# Side-chain replacements in a minibinder against a carboxypeptidase regulatory-like domain

The target is the carboxypeptidase regulatory-like domain-containing protein from a Planctomycetaceae bacterium.

Target sequence: MANSKTRYCSHTGLALAALAMLFAQGCHKSEVQLGAVQGEVTLDGQPLADATVRFIPTAGGRTAFGRTDTKGHYKMLYSASASGALVGSMRVEITTGDPDAPTPTEKVPAKYNVSSELTAEVGSKSNVLDFPLTSK

Starting binder sequence: SEELKKEIAKVVDDLYDLSEESVKKMKELIKENGGDPKLKRIVRRIRMFFDRFFYEAIFELQNL

Here is the predicted structure of the unmutated complex.
Amino acid sequence: MANSKTRYCSHTGLALAALAMLFAQGCHKSEVQLGAVQGEVTLDGQPLADATVRFIPTAGGRTAFGRTDTKGHYKMLYSASASGALVGSMRVEITTGDPDAPTPTEKVPAKYNVSSELTAEVGSKSNVLDFPLTSK
Amino acid sequence: SEELKKEIAKVVDDLYDLSEESVKKMKELIKENGGDPKLKRIVRRIRMFFDRFFYEAIFELQNL
């Protein structure tokens, strides 16, 4: 199989060792533009704890994610070594529930996750982005 | 060590990227084949598991 690590473009017919080394050099030096992101999620005016917040760049690139604490506050993580989200326009998904539970325990309507209508703009500096959700 | 931490972090980031690609692929396959609601539910649970798992791992790596 060529390049199954193809966040880098090409997929098949690849000699693994030689080509991956060349492309990895460019990837590790690239400077992504990140903005710090934090905020508060509420549902019907109440803090929404243990929610996952996903920022999906509409222009492509890595999805950032965060989780809300008991007060509904979240901070976005980009990678194991960087926080924030890519600068630009985002589709936002917010989900709740315990994956270990025998049935889904989702509190948030589909218009905020599977069929999300939420958007955000991430600037290059600090961003405070709040999501006041409603259950209806 | 700092070097071992960096190596583990890179593997975790690669696993996260693979999980994103895998869920996207499963959603596409289901959509192309009639949108079976039972399969949608399974993939949604997989997505929820990945979200929690990777958040916890990445958060802990950042705070080592």

All structures here are computed models, and the binding outcomes drawn from them are predictions, not measurements.

1. E20F+D51M makes predicted binding far weaker than in the starting design, which serves as the baseline. Binder E20 on helix 1 and D51 on helix 2 both form salt bridges with target R54, and D51 also rests against target T52. With both replaced, the binder cannot be placed reliably. Removing both negative partners of one arginine is a plausible cause, though neither replacement can be blamed alone.

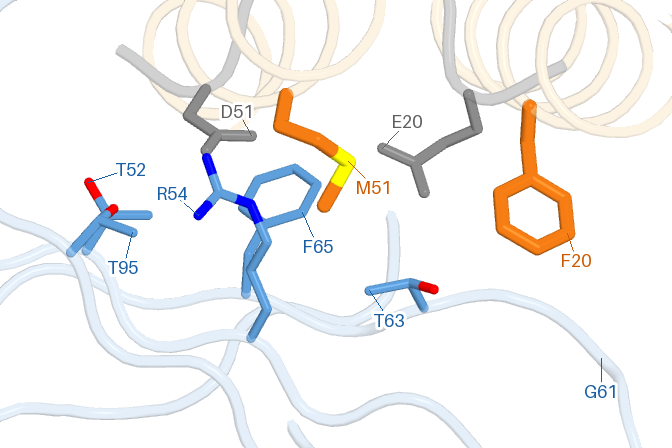
Binder D51M and E20F near target T52, R54 and F65, with old side chains in gray, new ones in orange and target residues in blue. Each close-up shows one of several predicted models, with close polar atoms joined by dashes; the discussion ignores those that don't recur across predictions.

2. R45E+D51E, both on helix 2, weakens predicted binding and is dropped. Binder position 45 only grazes the target loop around P99, before and after. The longer E51 keeps the salt bridge to target R54 and lies against both T52 and R54, so the contacts offer no clear explanation for the loss.

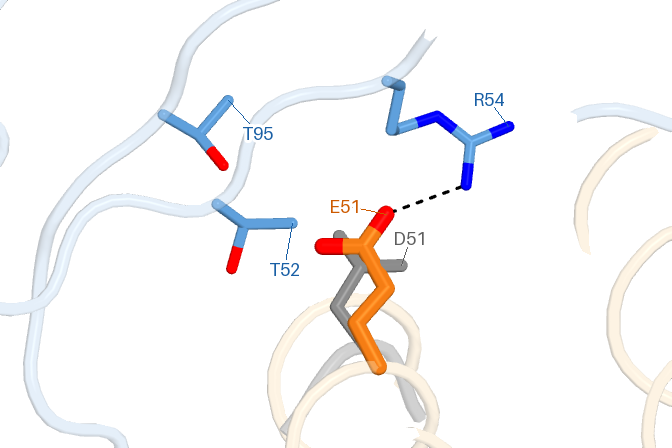
Binder D51E beside target T52, R54 and T95.

3. With Y55I+Q62T, predicted binding is far weaker, and the baseline stands. On helix 2, binder Y55 spreads across target F65, G66, R67 and L77, while binder Q62 hydrogen-bonds to target S83 and the backbone of S79 and A82. The new design has no dependable modelled position. Its shorter, beta-branched side chains may be unable to cover the same surface or reach the same loop.

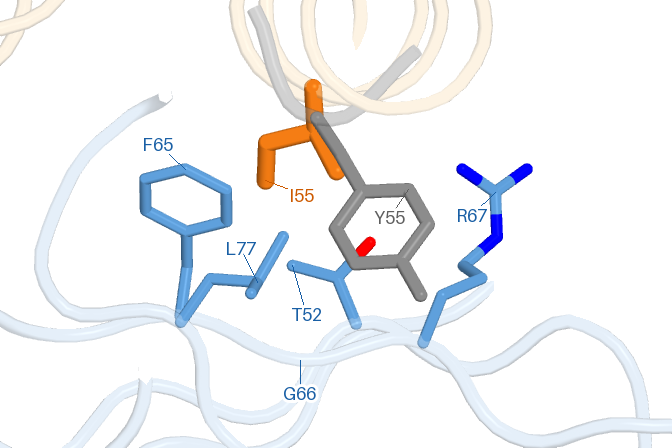
Binder Y55I with target F65, G66, R67 and L77.

4. R41E+I58F gives stronger predicted binding and becomes the baseline. On helix 2, binder E41 meets target P104, where arginine has no lasting contact. Binder F58 keeps the isoleucine's contacts with target F65, L77, S79 and A80 and adds Y78, suggesting that the ring fills this largely nonpolar patch more fully. Elsewhere, binder R52 gains a salt bridge to target D50 and a hydrogen bond to the G97 backbone. The credit belongs to the pair.

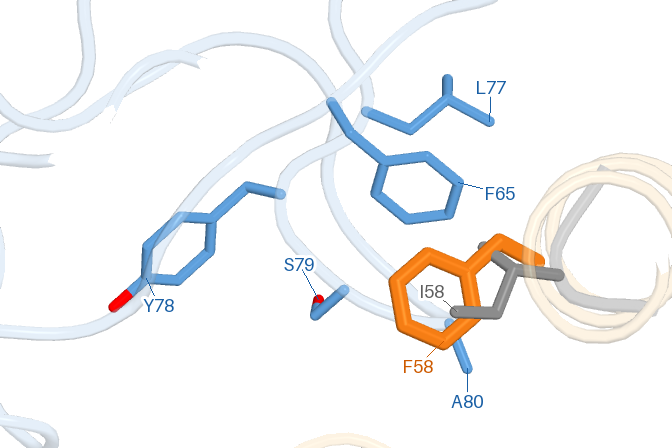
Binder I58F among target F65, L77, Y78, S79 and A80.

5. R52W+Q62N leaves predicted binding about the same and is not kept. On helix 2, binder W52 still lies against target R67 and P99. It gives up the bonds to target D50 and G97 but also removes a positive charge near R67, and these effects may offset each other. Binder N62 loses the hydrogen bond to target S83 while bonding to the backbone of S79, A80 and A82.

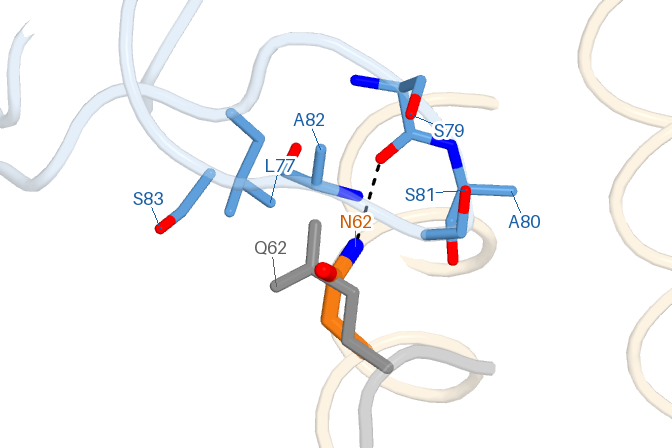
Binder Q62N beside the target loop from S79 to S83.

6. Predicted binding is essentially unchanged by E41K+Q62N, so the baseline stays. Binder K41 lets go of target P104, which binder M48 now touches, and binder N62 again hydrogen-bonds to the target's loop backbone. Binder R52 loses its links to target D50 and G97, while binder D13 gains a salt bridge to target R62. The contact made by E41 appears dispensable in this setting.

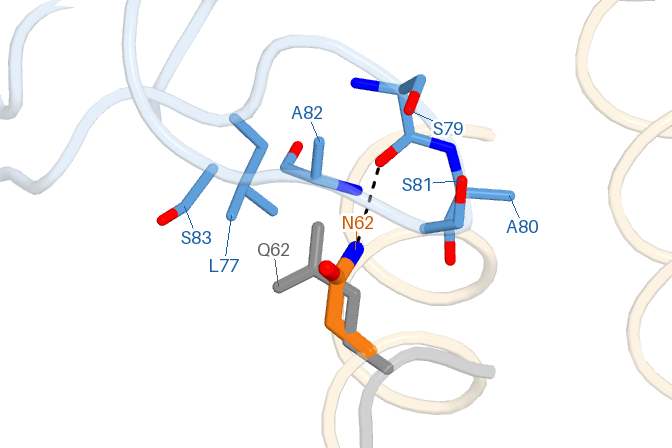
Binder Q62N with target S79, A80, S81, A82 and S83.

7. D17E+R44I results in weaker predicted binding and is set aside. Binder E17 on helix 1 preserves the salt bridge to target R62 and adds close contact with it. On helix 2, binder I44 settles against target P104, as do binder R45 and M48. These added contacts do not account for the decline, a reminder that touching more of the target need not help.

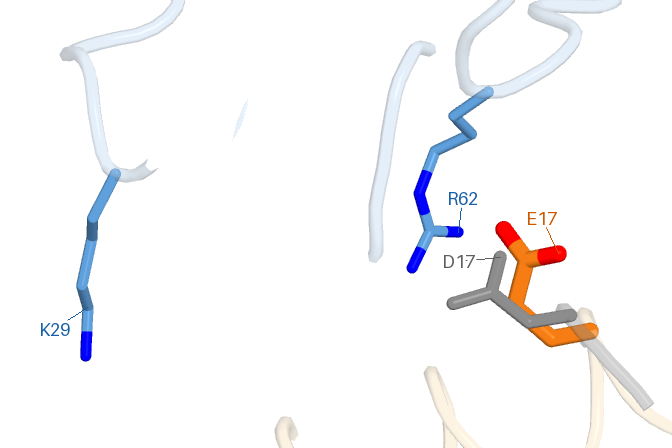
Binder D17E near target K29 and R62.

8. For D51W+Y55L, predicted binding is far weaker, and neither replacement is kept. Binder W51 leans on target R54 and F65 but lacks the aspartate's salt bridge to R54 and hydrogen bond to T52. Binder L55 no longer reaches target L77. Nearby, binder R47 loses contact with target R54, and binder M48 with target G97 and D98. Added bulk at one position and lost coverage a turn away may together unseat helix 2.

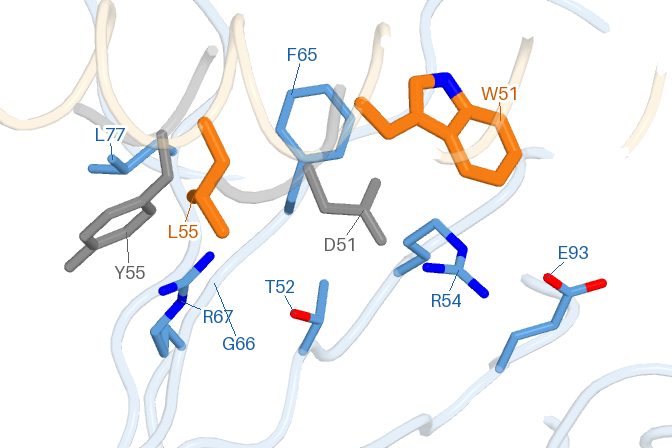
Binder Y55L and D51W with target T52, R54, F65, R67 and L77.

9. D14W+D51N makes no appreciable difference to predicted binding, and the baseline remains. Binder position 14 on helix 1 has no persistent contact with either side chain. Binder N51 stays against target T52 but loses the hydrogen bond there and the salt bridge to R54, while binder R44 and R45 gain contacts with target P104. A charge at position 51 thus seems optional, at least with binder E20 still present.

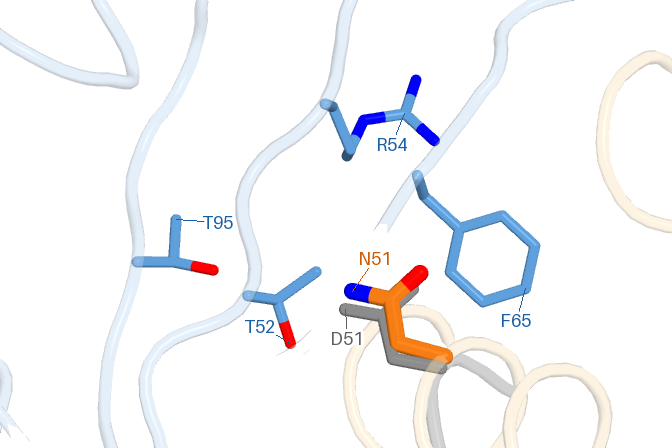
Binder D51N beside target T52, R54, F65 and T95.

10. With Y16E+M48L, predicted binding holds roughly level, and the pair is not adopted. On helix 1, binder E16 trades the tyrosine's hydrogen bond to the target T63 backbone for a salt bridge with target R62, and still touches F65. On helix 2, binder L48 stays against target G97 and P99 and exchanges D98 for P104. The gains and losses may simply balance.

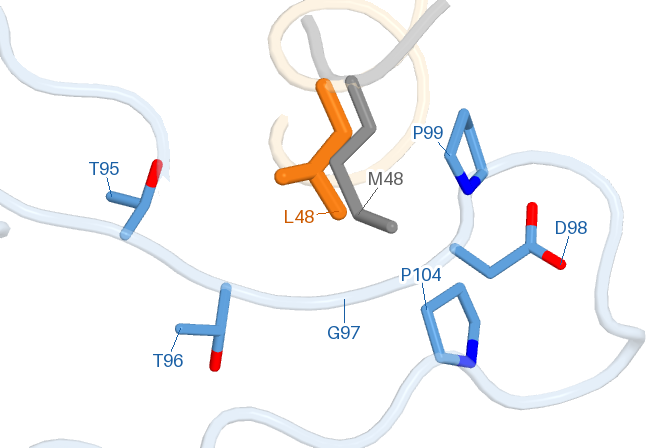
Binder M48L near target G97, D98, P99 and P104.

11. M48L+F59V strengthens predicted binding, and this design becomes the baseline. Binder L48 sits against target G97 and P99, a reasonable setting for a nonpolar side chain, without the methionine's contact with D98. Further along helix 2, binder position 59 only brushes target L77 with either side chain. No new contact explains the gain. Because M48L also appears in the neutral design 10, F59V may matter here, or Y16E may have masked a benefit there.

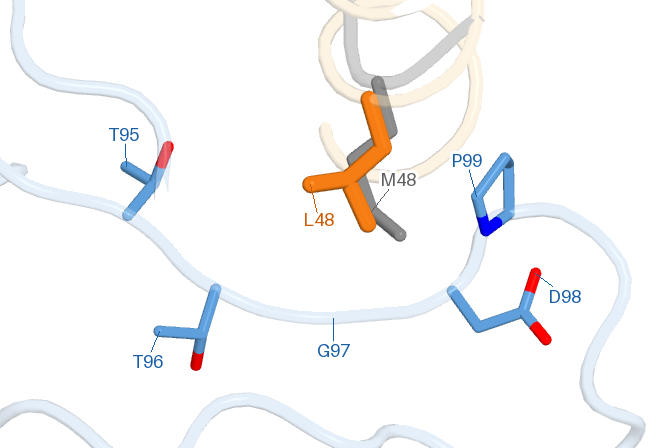
Binder M48L beside the target stretch from T95 to P99.

12. L48Q+D51M yields predicted binding comparable to the new baseline and is not carried forward. Binder Q48 retains the contacts with target G97 and P99 and adds a hydrogen bond to the T96 backbone. Binder M51 replaces the aspartate's polar bonds with packing against target T52, R54 and F65. Since methionine is tolerated here, the large loss in design 1 more likely reflects E20F or the removal of both acids at once.

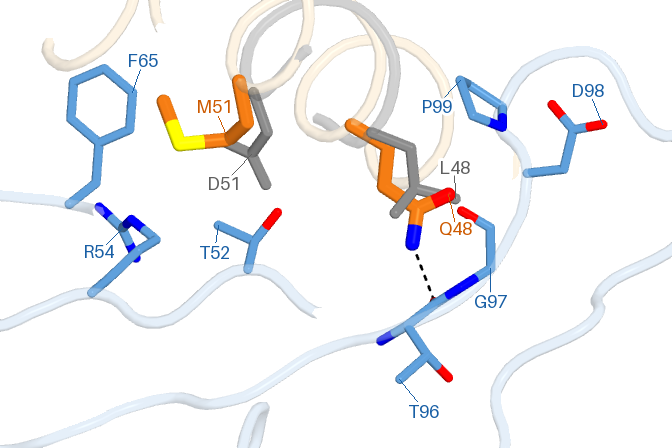
Binder L48Q and D51M with target T52, R54, F65, T96, G97 and P99.

13. Predicted binding is weaker with L48E+Y55D, leaving the baseline in place. Binder E48 keeps its contacts with target G97 and P99 and forms a salt bridge with R67. Binder D55 still touches target F65 and R67 but loses G66 and L77. A small charged side chain is probably a poor substitute for a ring on this partly nonpolar surface, although L48E may also contribute.

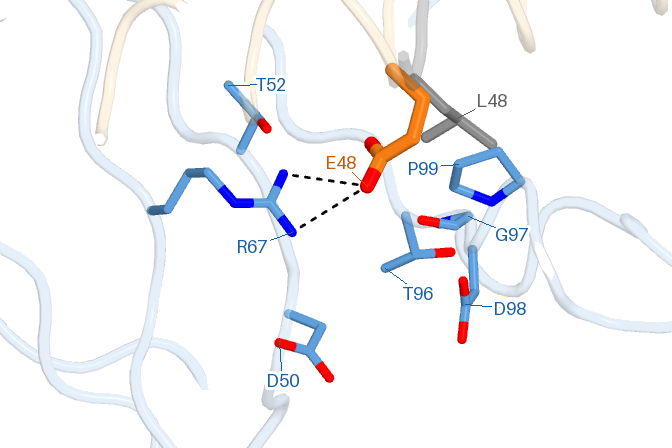
Binder L48E near target R67, G97 and P99.

14. D13Y+Y55L leads to far weaker predicted binding and is discarded. In the baseline, binder D13 on helix 1 touches target S79 and hydrogen-bonds to the A80 backbone, while binder Y55 covers the patch around target F65. The new complex is too uncertain for its contacts to be read. Both designs containing Y55L suffer large losses, which points toward the missing tyrosine without clearing D13Y.

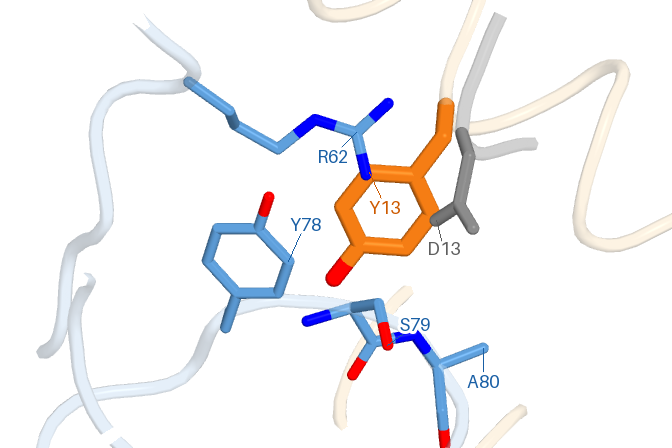
Binder D13Y with target R62, Y78, S79 and A80.

15. Y16N+L48Y weakens predicted binding, so the baseline is retained. Binder Y16 lies against target R62 and F65 and hydrogen-bonds to the T63 backbone, whereas N16 merely skims F65. Binder Y48 touches target G97, D98 and P99 and hydrogen-bonds to R67, but neighboring contacts shift, and binder R52 comes off target P99. Unlike the glutamate in design 10, asparagine supplies no substitute link to target R62, which may explain part of the loss.

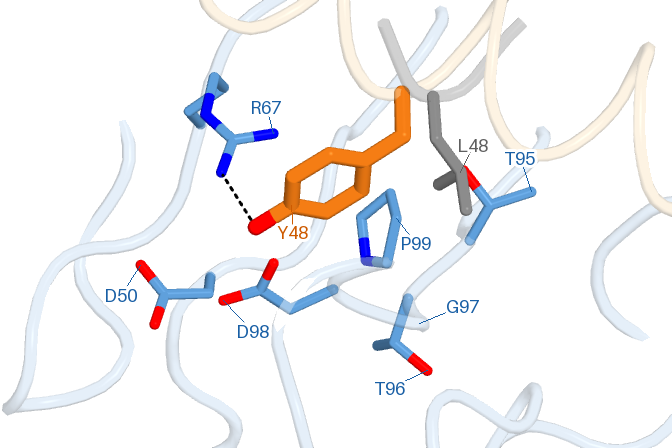
Binder L48Y beside target R67, G97, D98 and P99.

16. With D51A+F58K, predicted binding is weaker, and the pair is rejected. Binder A51 touches target T52 but cannot make the aspartate's polar bonds. Binder K58 loses target L77 and brings a positive charge close to target R62, while binder Q62 loses its hydrogen bonds to target A82 and S83. Since other uncharged residues are tolerated at position 51, the lysine is the likelier cause, though it is not tested alone.

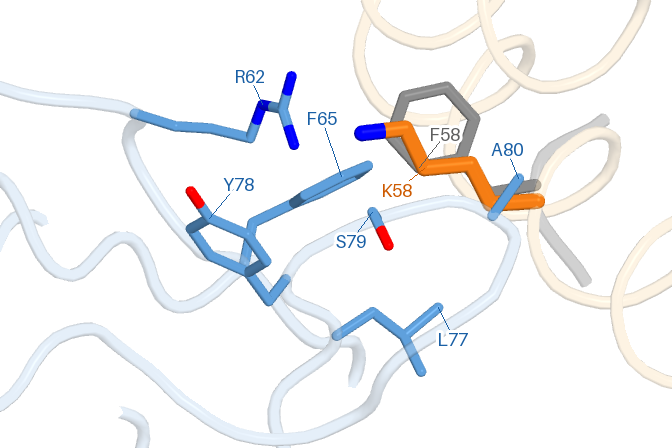
Binder F58K among target R62, F65, L77, S79 and A80.

The best design overall is design 11, which carries R41E+M48L+I58F+F59V and has far stronger predicted binding than the start.

Final binder sequence: SEELKKEIAKVVDDLYDLSEESVKKMKELIKENGGDPKLKEIVRRIRLFFDRFFYEAFVELQNL

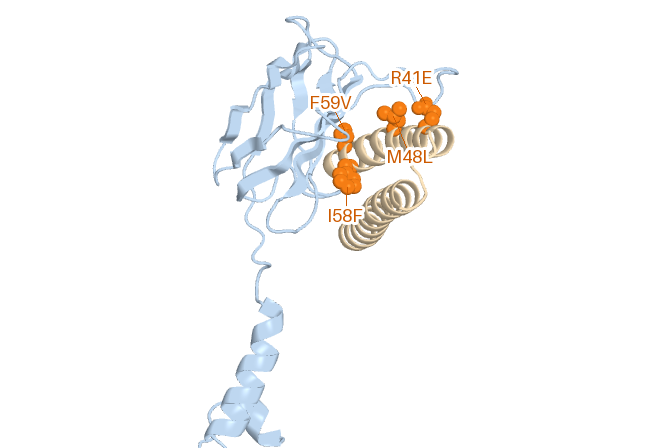
The whole final complex, with the target in pale blue, the binder in pale orange and the side chains that differ from the start as orange spheres.

Every design changes a pair of residues, so the preferences of single positions are inferences. The predictions favor aromatic side chains at binder positions 55 and 58, covering the surface around target F65 and L77. Every design that replaces Y55, whether with isoleucine, leucine or aspartate, has weaker predicted binding. At position 48, leucine suits the target's G97 and P99, and glutamine also appears acceptable. Valine suffices at position 59.

Around this center, the favored designs keep acids facing the target's arginines, with binder D17 at target R62 and binder E20 at target R54. Binder D51 also pairs with R54, but asparagine or methionine can stand in when E20 remains. Binder position 16 fares best with a side chain that engages target R62 and F65, as tyrosine and glutamate do. The target loop from S79 to S83 takes hydrogen bonds from binder D13 and from an amide, glutamine or asparagine, at binder position 62.

The predictions argue against removing the ring at binder position 55, stripping both acids from around target R54, or placing a positive charge at binder position 58. They also give no reason to add contacts for their own sake, since several designs gain a salt bridge or extra packing and still have weaker predicted binding.